Interviewer: The target is an HPt domain-containing protein from Nitrospira: MMHHHAEPGSDKIPVRIDSSLEAIIPGFLANRQRDLTTIESCLKQGDLNTIRMLGHRMKGDGGGYGFDQISVIGDQLERAAMAHNLSALQDHLKGLKDFLARVEIVYIH

The starting nanobody, numbered sequentially along its chain, is: QVQLVESGGGSVQAGGSLRLSCAASGVISNIKHMGWFRQAPGKQREFVAAIRVSTGATYYADSVKGRFTITRDNAKNTMYLQMDSLKPEDTAVYYCNAVVGMDGGYEDHYWGQGTQVTVSS

Co-folded model of the target and the binder:
């Protein structure tokens, strides 16, 4: 069945996930929402090492569950934190926020 | 912190069997879920099998149903994947995975380093 987005600026990003993971994926995504809050706080405090650590973990976990965009964003956050590039960190954080707002899980068999 | 160590990978002919193990150690009292994923070269990592610790319920990808069996030894905190009737398409690095409950309702997700399985035709 073809799925169409109905509204401008609200286009969904479909991610296909094995239906056996329905018990895990909501918790995984909820952790990413908490990461947004933590990274925002870390940026204000200048705690780039925590951002680096969270980015590294996000890269691995994203790749593990088949969220390639989360894995890419995690890598970007890790690299920007290591480079002390605050502008890049803010851009990548916006990217994470946008992805999480738009992601639509399509459970497949 | 939880550490996951896989073992039991190797090379077999098509139709053969292997048994993978995943030992969990560290702060392991709240493991909720353990599973196996695999990744072939150039492909995305894919789900293979999982077990829910509280109920013992098991889950399998369609591609492995009837051929693979996941079990867990609660006393040893070790999970096993019995792989029978292996096919060349089962060739991949197999990763152990665990989901651990944390304070405040947060869940930590852990991955092993992987063990290679190669099935020759």
């Amino acid at each position: 069945m073809m799925h169409h987005h109905a509204e401008p600026g609200s286009d969904k990003i479909p991610v296909r996930i094995d239906s056996s993971l329905e018990a895990i994926i909501p918790g995984f995504l909820a952790n990413r929402q908490r990461d947004l809050t933590t990274i925002e706080s870390c940026l204000k405090q200048g705690d780039l090492n925590t951002i680096r650590m969270l980015g590294h973990r996000m890269k691995g976990d994203g790749g593990g569950y088949g969220f390639d965009q989360i894995s890419v964003i995690g890598d970007q956050l890790e690299r920007a934190a290591m480079a002390h590039n605050l502008s890049a960190l803010q851009d990548h954080l916006k990217g994470l926020k946008d992805f999480l707002a738009r992601v639509e899980i399509v459970y497949i068999h | 912190q939880v550490q996951l160590v896989e073992s039991g990978g190797g090379s077999v002919q098509a139709g053969g069997s292997l048994r993978l193990s995943c030992a969990a150690s560290g702060v392991i009292s709240n493991i909720k879920h353990m599973g196996w994923f695999r990744q072939a070269p150039g492909k995305q990592r894919e789900f293979v099998a999982a077990i829910r610790v509280s109920t013992g319920a098991t889950y399998y990808a369609d591609s492995v149903k009837g051929r693979f069996t996941i079990t867990r030894d609660n006393a040893k905190n070790t999970m096993y994947l019995q792989m029978d009737s292996l096919k060349p398409e089962d060739t991949a690095v197999y990763y152990c995975n665990a989901v651990v409950g944390m304070d405040g309702g947060y869940e930590d997700h852990y991955w092993g380093q992987g063990t290679q399985v190669t099935v020759s035709s």

Designer: All structures and effects here are computed by comparing predicted interfaces, not measured.

Interviewer: The first round is H33→F/G104→T/H109→Y. In the binder's CDR1, H33 rests on target I24. In CDR3, G104 grazes target R34, while H109 meets target F28 and hydrogen-bonds to Y65. Would this mature affinity?

Designer: Yes, predicted affinity rises, and this becomes the parent sequence. F33 covers target A23 as well as I24, and T104 still grazes R34. Y109 loses the hydrogen bond but lies against target F28, D61 and Y65. The larger rings may bury more surface, though no substitution can take sole credit.

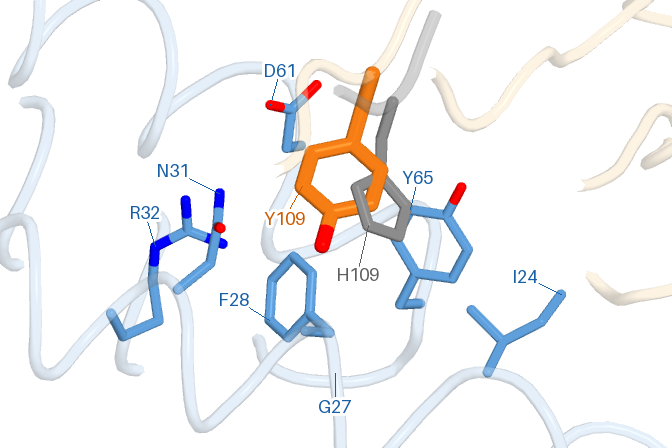
H109→Y near target F28, D61 and Y65, with the old side chain gray, the new one orange and the target blue. Dashes in these pictures mark polar contacts in a single prediction; the text counts only contacts that most of the models share.

Interviewer: Next is N30→S/F33→E/Y109→D, replacing those rings and CDR1's N30, which has no steady contact. Is that bad news for binding?

Designer: Yes, very bad in the prediction, which finds no reliable pose. Carboxylates probably suit these largely hydrophobic patches poorly, and target D61 could repel D109.

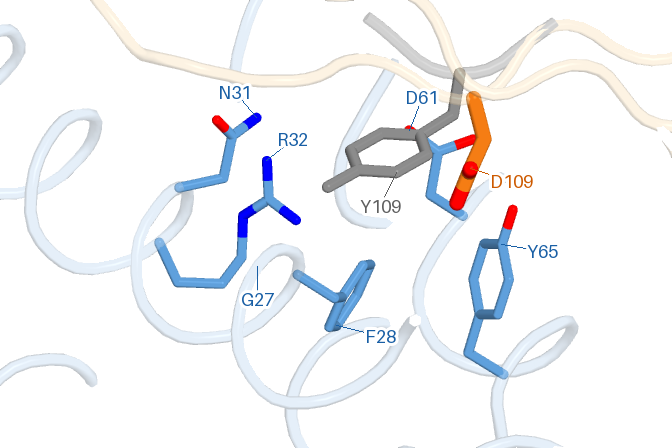
Y109→D overlaid on the parent's pose, near target F28, D61 and Y65.

Interviewer: Could F33→D/V99→I/Y109→F boost binding? Besides the same rings, it changes CDR3's V99, which brushes target I24 and Y65.

Designer: No, it is predicted to reduce binding sharply, and the placement becomes uncertain. The other changes are conservative, so I suspect the charge of D33 beside target I24.

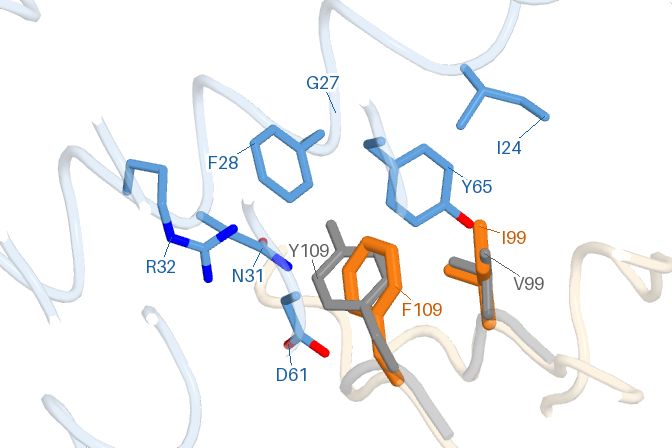
Y109→F and V99→I near target I24, F28 and Y65.

Interviewer: In CDR3, N97 hydrogen-bonds to target Y65, and Y106 lies along target N31, R34 and D35, hydrogen-bonding to D35. Would N97→D/Y106→W/Y109→I bind differently from the parent sequence?

Designer: Yes, far more weakly by prediction, with no dependable docking. Position 97 loses its hydrogen-bond donor, 106 its hydroxyl and 109 its ring, and any of these could matter.

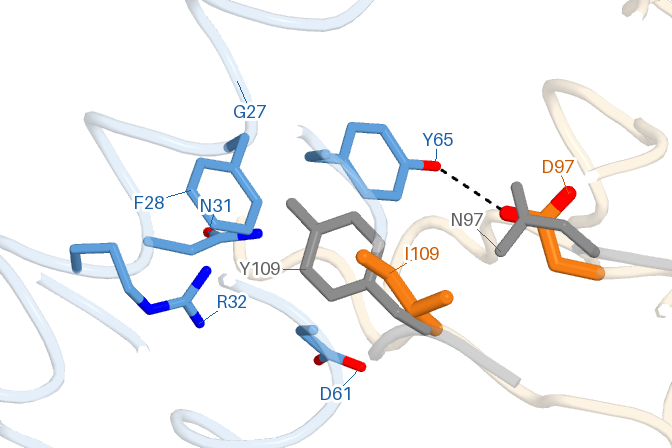
Y109→I and N97→D near target F28, D61 and Y65.

Interviewer: Does F33→Y/V99→P weaken or strengthen the grip? Both old residues touch target I24, V99 only lightly.

Designer: It greatly weakens the modelled grip, and the complex does not settle. Proline may distort the base of CDR3, or the added hydroxyl may fit poorly.

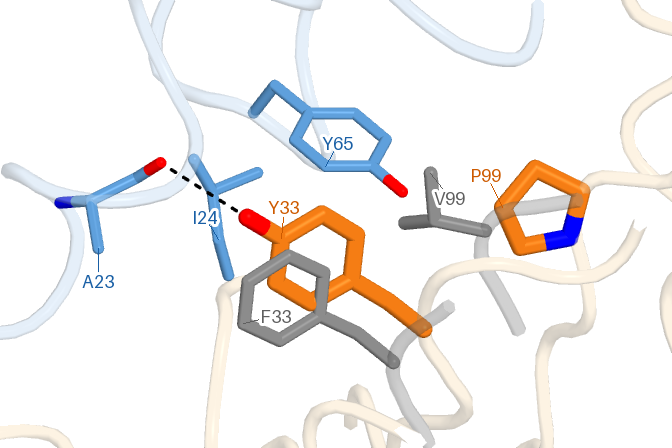
F33→Y and V99→P near target A23, I24 and Y65.

Interviewer: Will F33→N/G101→V/Y109→H engage the target more strongly? It swaps the rings over target I24 and F28, plus CDR3's G101, which has no lasting contact.

Designer: No, much less strongly, the prediction says, with no convincing pose. H109 docked in the starting design, so I suspect lost hydrophobic cover at 33, though V101 is untested alone.

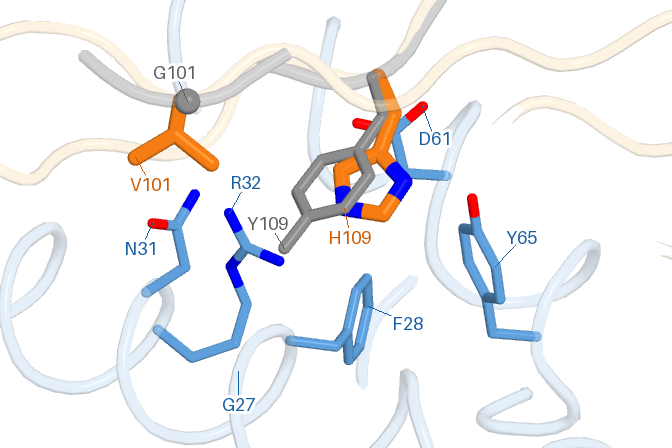
Y109→H and G101→V overlaid on the parent's pose, near target F28 and Y65.

Interviewer: Binder T104 skims target R34, G105 skims N31 and R34, and Y109 sits against F28. Would T104→P/G105→L/Y109→L mature affinity?

Designer: No, computed affinity erodes badly and the binding mode is unclear. Proline and the loss of glycine may restrict the loop, while leucine lacks tyrosine's flat face.

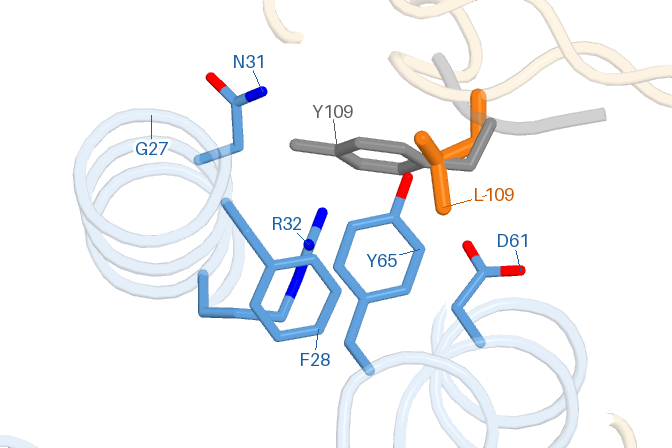
Y109→L near target F28, D61 and Y65.

Interviewer: Is G105→L/D108→E/Y109→H bad news? It revisits 105 and 109, and changes CDR3's D108, which forms a salt bridge with target R57.

Designer: Yes, predicted binding falls, although a pose survives. E108 keeps the bridge, and L105 still skims target N31 and R34, so leucine can fit there. H109 regains its bond to target Y65 but loses D61, suggesting that tyrosine's reach is worth more.

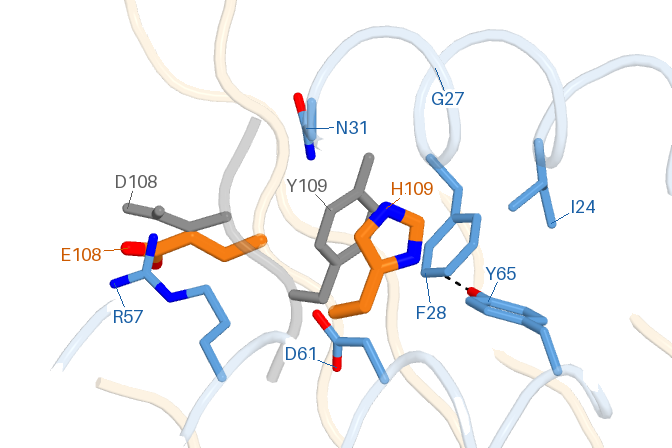
Y109→H and D108→E near target F28, R57, D61 and Y65.

Interviewer: Could I28→T/V99→I/G101→V boost binding? Neither I28, in CDR1, nor G101 touches the target steadily, and V99 only brushes target I24 and Y65.

Designer: Yes, it is expected to, and this is the new parent sequence. I99 sits firmly against target I24 and Y65, and binder F37 gains contact with target G64. T28 and V101 still make no steady contact, so isoleucine's extra carbon filling a gap is the simplest inference.

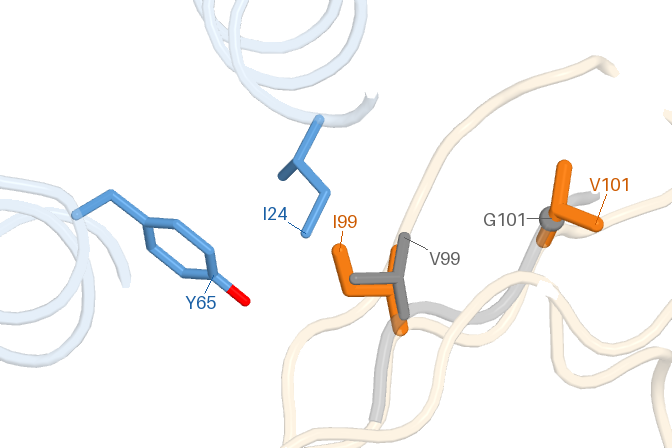
V99→I and G101→V with target I24 and Y65.

Interviewer: R52, in CDR2, grazes target A23, and the backbone of CDR3's E107 hydrogen-bonds to target N31. Would R52→K/I99→V/E107→Q, which also shortens 99 again, bind any differently?

Designer: Yes, more weakly in the prediction. K52 has no steady contact, while Q107 keeps the backbone bond and meets target G27. V99 holds target I24 but loses Y65, which fits a preference for isoleucine.

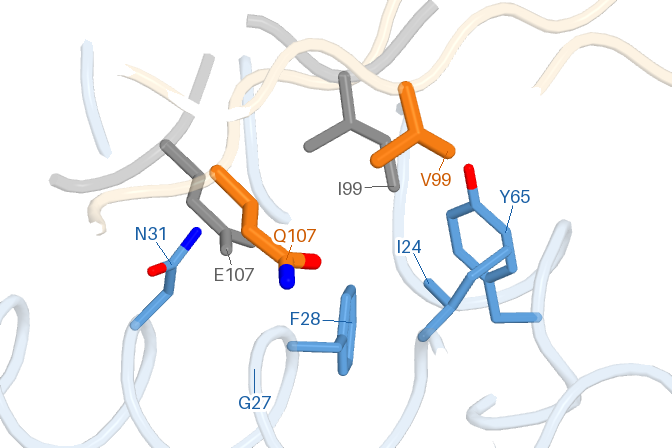
E107→Q and I99→V near target I24, G27, N31 and Y65.

Interviewer: G105's backbone now bonds to target R34, beside Y106 on target D35, and R52 still grazes A23. Does R52→I/G105→D/Y106→I weaken or strengthen the grip?

Designer: Neither, the predicted grip is essentially unchanged, so the parent sequence stays. I52 grazes target A23 and D105 keeps the backbone bond. I106 loses target D35 and only skims N31 and R34. Either the tyrosine is dispensable, or something compensates, perhaps aspartate near the positive R34.

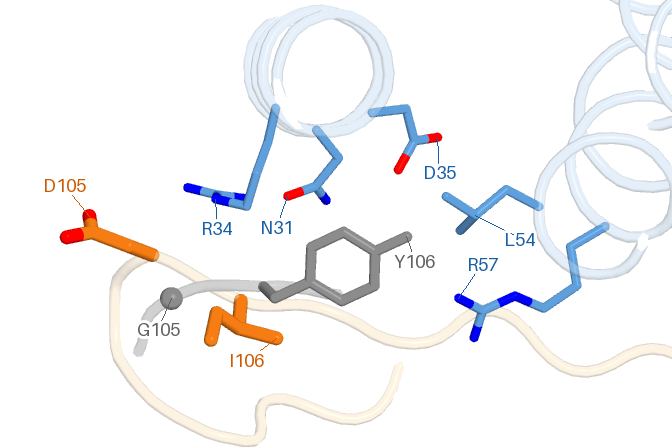
Y106→I and G105→D near target N31, R34 and D35.

Interviewer: Will F33→W/Y109→A engage more strongly? F33 covers target A23 and I24, and Y109 spans F28, D61 and Y65.

Designer: No, far less strongly as modelled, with no trustworthy pose. Alanine probably leaves a hollow at 109, and tryptophan may crowd 33.

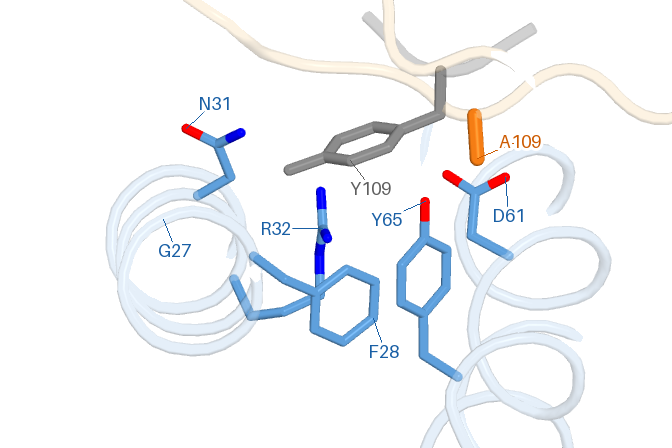
Y109→A near target F28, D61 and Y65.

Interviewer: Y59, in CDR2, leans on target A23, while N97 bonds to target Y65 and Y106 to D35. Would Y59→V/N97→I/Y106→S mature affinity?

Designer: No, expected affinity drops steeply and the docking is unresolved. Isoleucine cannot replace N97's hydrogen bond, and shrinking both tyrosines probably sacrifices contact area.

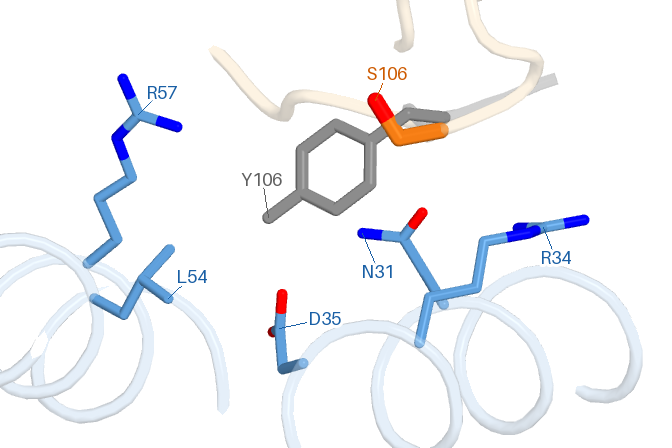
Y106→S overlaid on the parent's pose, near target N31, R34 and D35.

Interviewer: Is I99→R/G105→L/Y106→F bad news? I99 rests on target I24 and Y65, and the other two bond to target R34 and D35.

Designer: Yes, very bad for predicted binding, and no clear pose emerges. Earlier variants docked with L105 or without the hydroxyl at 106, so arginine's charge in a hydrophobic spot is my main suspect.

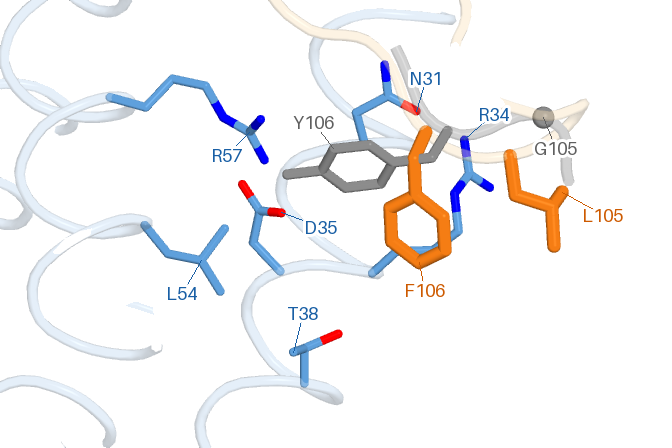
Y106→F and G105→L near target N31, R34 and D35.

Interviewer: Could Y59→L/N97→Y/Y109→M boost binding? Y59 touches target A23, and both N97 and Y109 meet target Y65.

Designer: No, it cuts modelled binding heavily, leaving the placement in doubt. A bulky Y97 and a flexible M109 may both disturb the fit around target Y65.

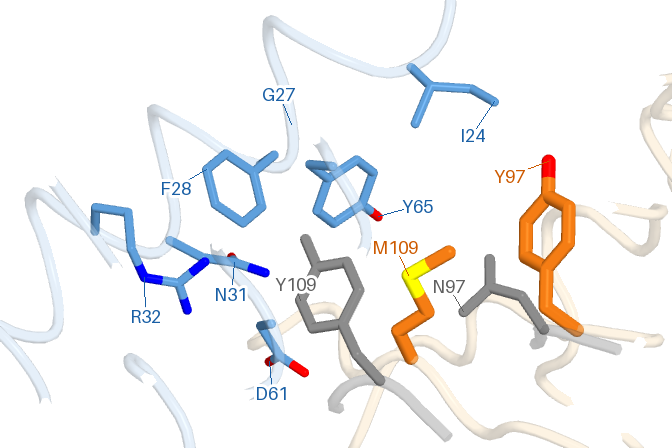
Y109→M and N97→Y near target F28, D61 and Y65.

Interviewer: Would I99→M/G105→I/Y106→Q bind any differently? These again are the residues facing target I24, Y65, R34 and D35.

Designer: Yes, much more weakly by prediction, without a credible pose. Methionine may fit less snugly at 99, and a branched residue at 105 may strain the loop, but I cannot separate the causes.

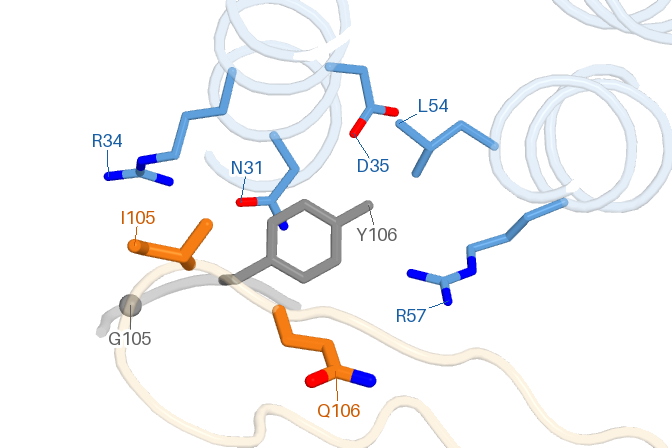
Y106→Q and G105→I near target N31, R34 and D35.

Interviewer: Does I99→V/Y109→H weaken or strengthen the grip? It restores the starting residues at two positions that share target Y65.

Designer: It weakens the computed grip greatly, though the binder still docks. V99 only brushes target I24 and Y65, and H109 bonds to Y65 but misses D61. Binder F37, Y59 and Y106 lose contacts too. The larger pair apparently seats the whole interface better.

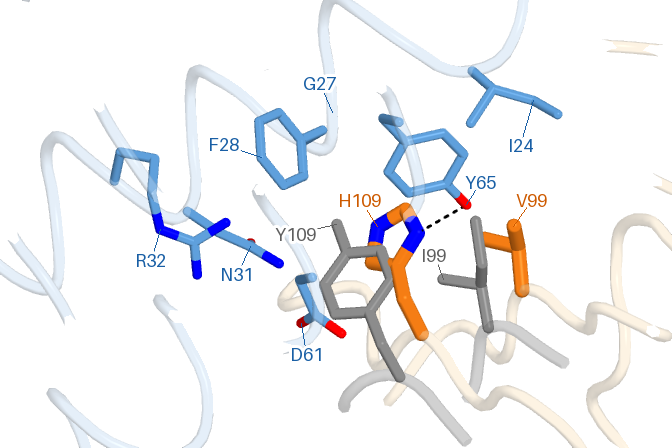
Y109→H and I99→V near target I24, F28, D61 and Y65.

Interviewer: Will A57→T/M102→G engage more strongly? Neither A57, in CDR2, nor M102, in CDR3, touches the target steadily.

Designer: Yes, more strongly in the prediction, making this the parent sequence. Neither new residue makes steady contact, so the contacts do not explain the gain.

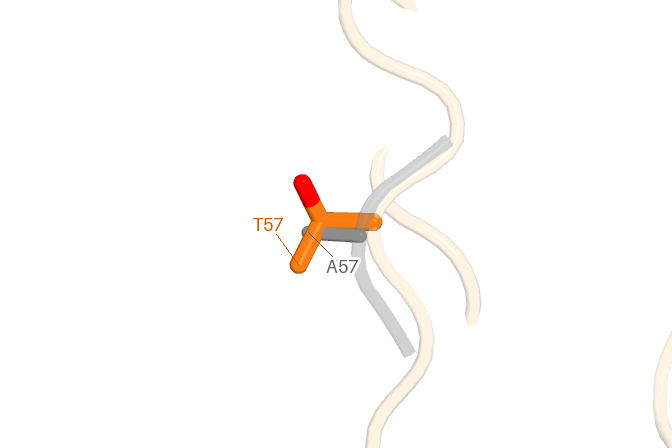
A57→T, with no target residue close enough to be drawn.

Interviewer: Y59 leans on target A23, and E107 touches target G27 while its backbone bonds to N31. Would Y59→P/E107→R mature affinity?

Designer: No, predicted affinity erodes severely. R107 keeps those contacts, but P59 meets target S20 instead of A23. Binder F33 also loses target A23, and Y106 no longer lies against D35. Proline may distort its strand, and a positive charge may be unwelcome near the target's arginines.

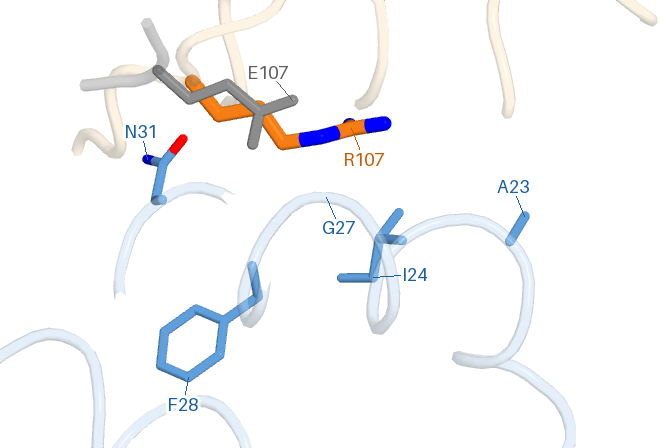
E107→R near target G27, F28 and N31.

Interviewer: Which design comes out best?

Designer: The one carrying I28→T/H33→F/A57→T/V99→I/G101→V/M102→G/G104→T/H109→Y. It is predicted to bind far better than the start, with moderate confidence in its interface: QVQLVESGGGSVQAGGSLRLSCAASGVTSNIKFMGWFRQAPGKQREFVAAIRVSTGTTYYADSVKGRFTITRDNAKNTMYLQMDSLKPEDTAVYYCNAIVVGDTGYEDYYWGQGTQVTVSS

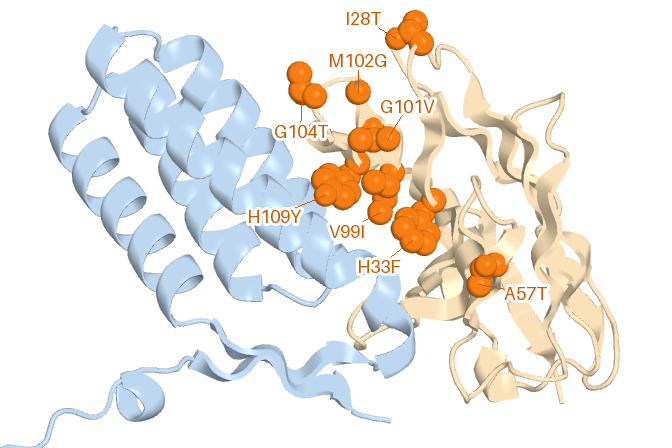
The final complex, with the target pale blue, the binder pale orange and the changed side chains as orange spheres.

Interviewer: What does this target want from a binder?

Designer: The predictions favor close hydrophobic cover of its helices: F33 over target A23 and I24, I99 between I24 and Y65, and Y109 across F28, D61 and Y65. The unchanged binder framework adds F37 and F47 around target L21, with W111 and Q44 bonding to target D61 and D68.

Polar contacts complete the fit. Binder N97 bonds to target Y65, an acid at 108 pairs with target R57, and the CDR3 backbone bonds to target N31 and R34. Binder Y106 reaches target D35, though isoleucine is tolerated there in one combination.

The predictions disfavor charges at 33, 99 or 109, smaller residues at 99 or 109, replacing F33, Y59 or N97, and prolines at the interface. Since every round combines substitutions, these preferences remain inferences.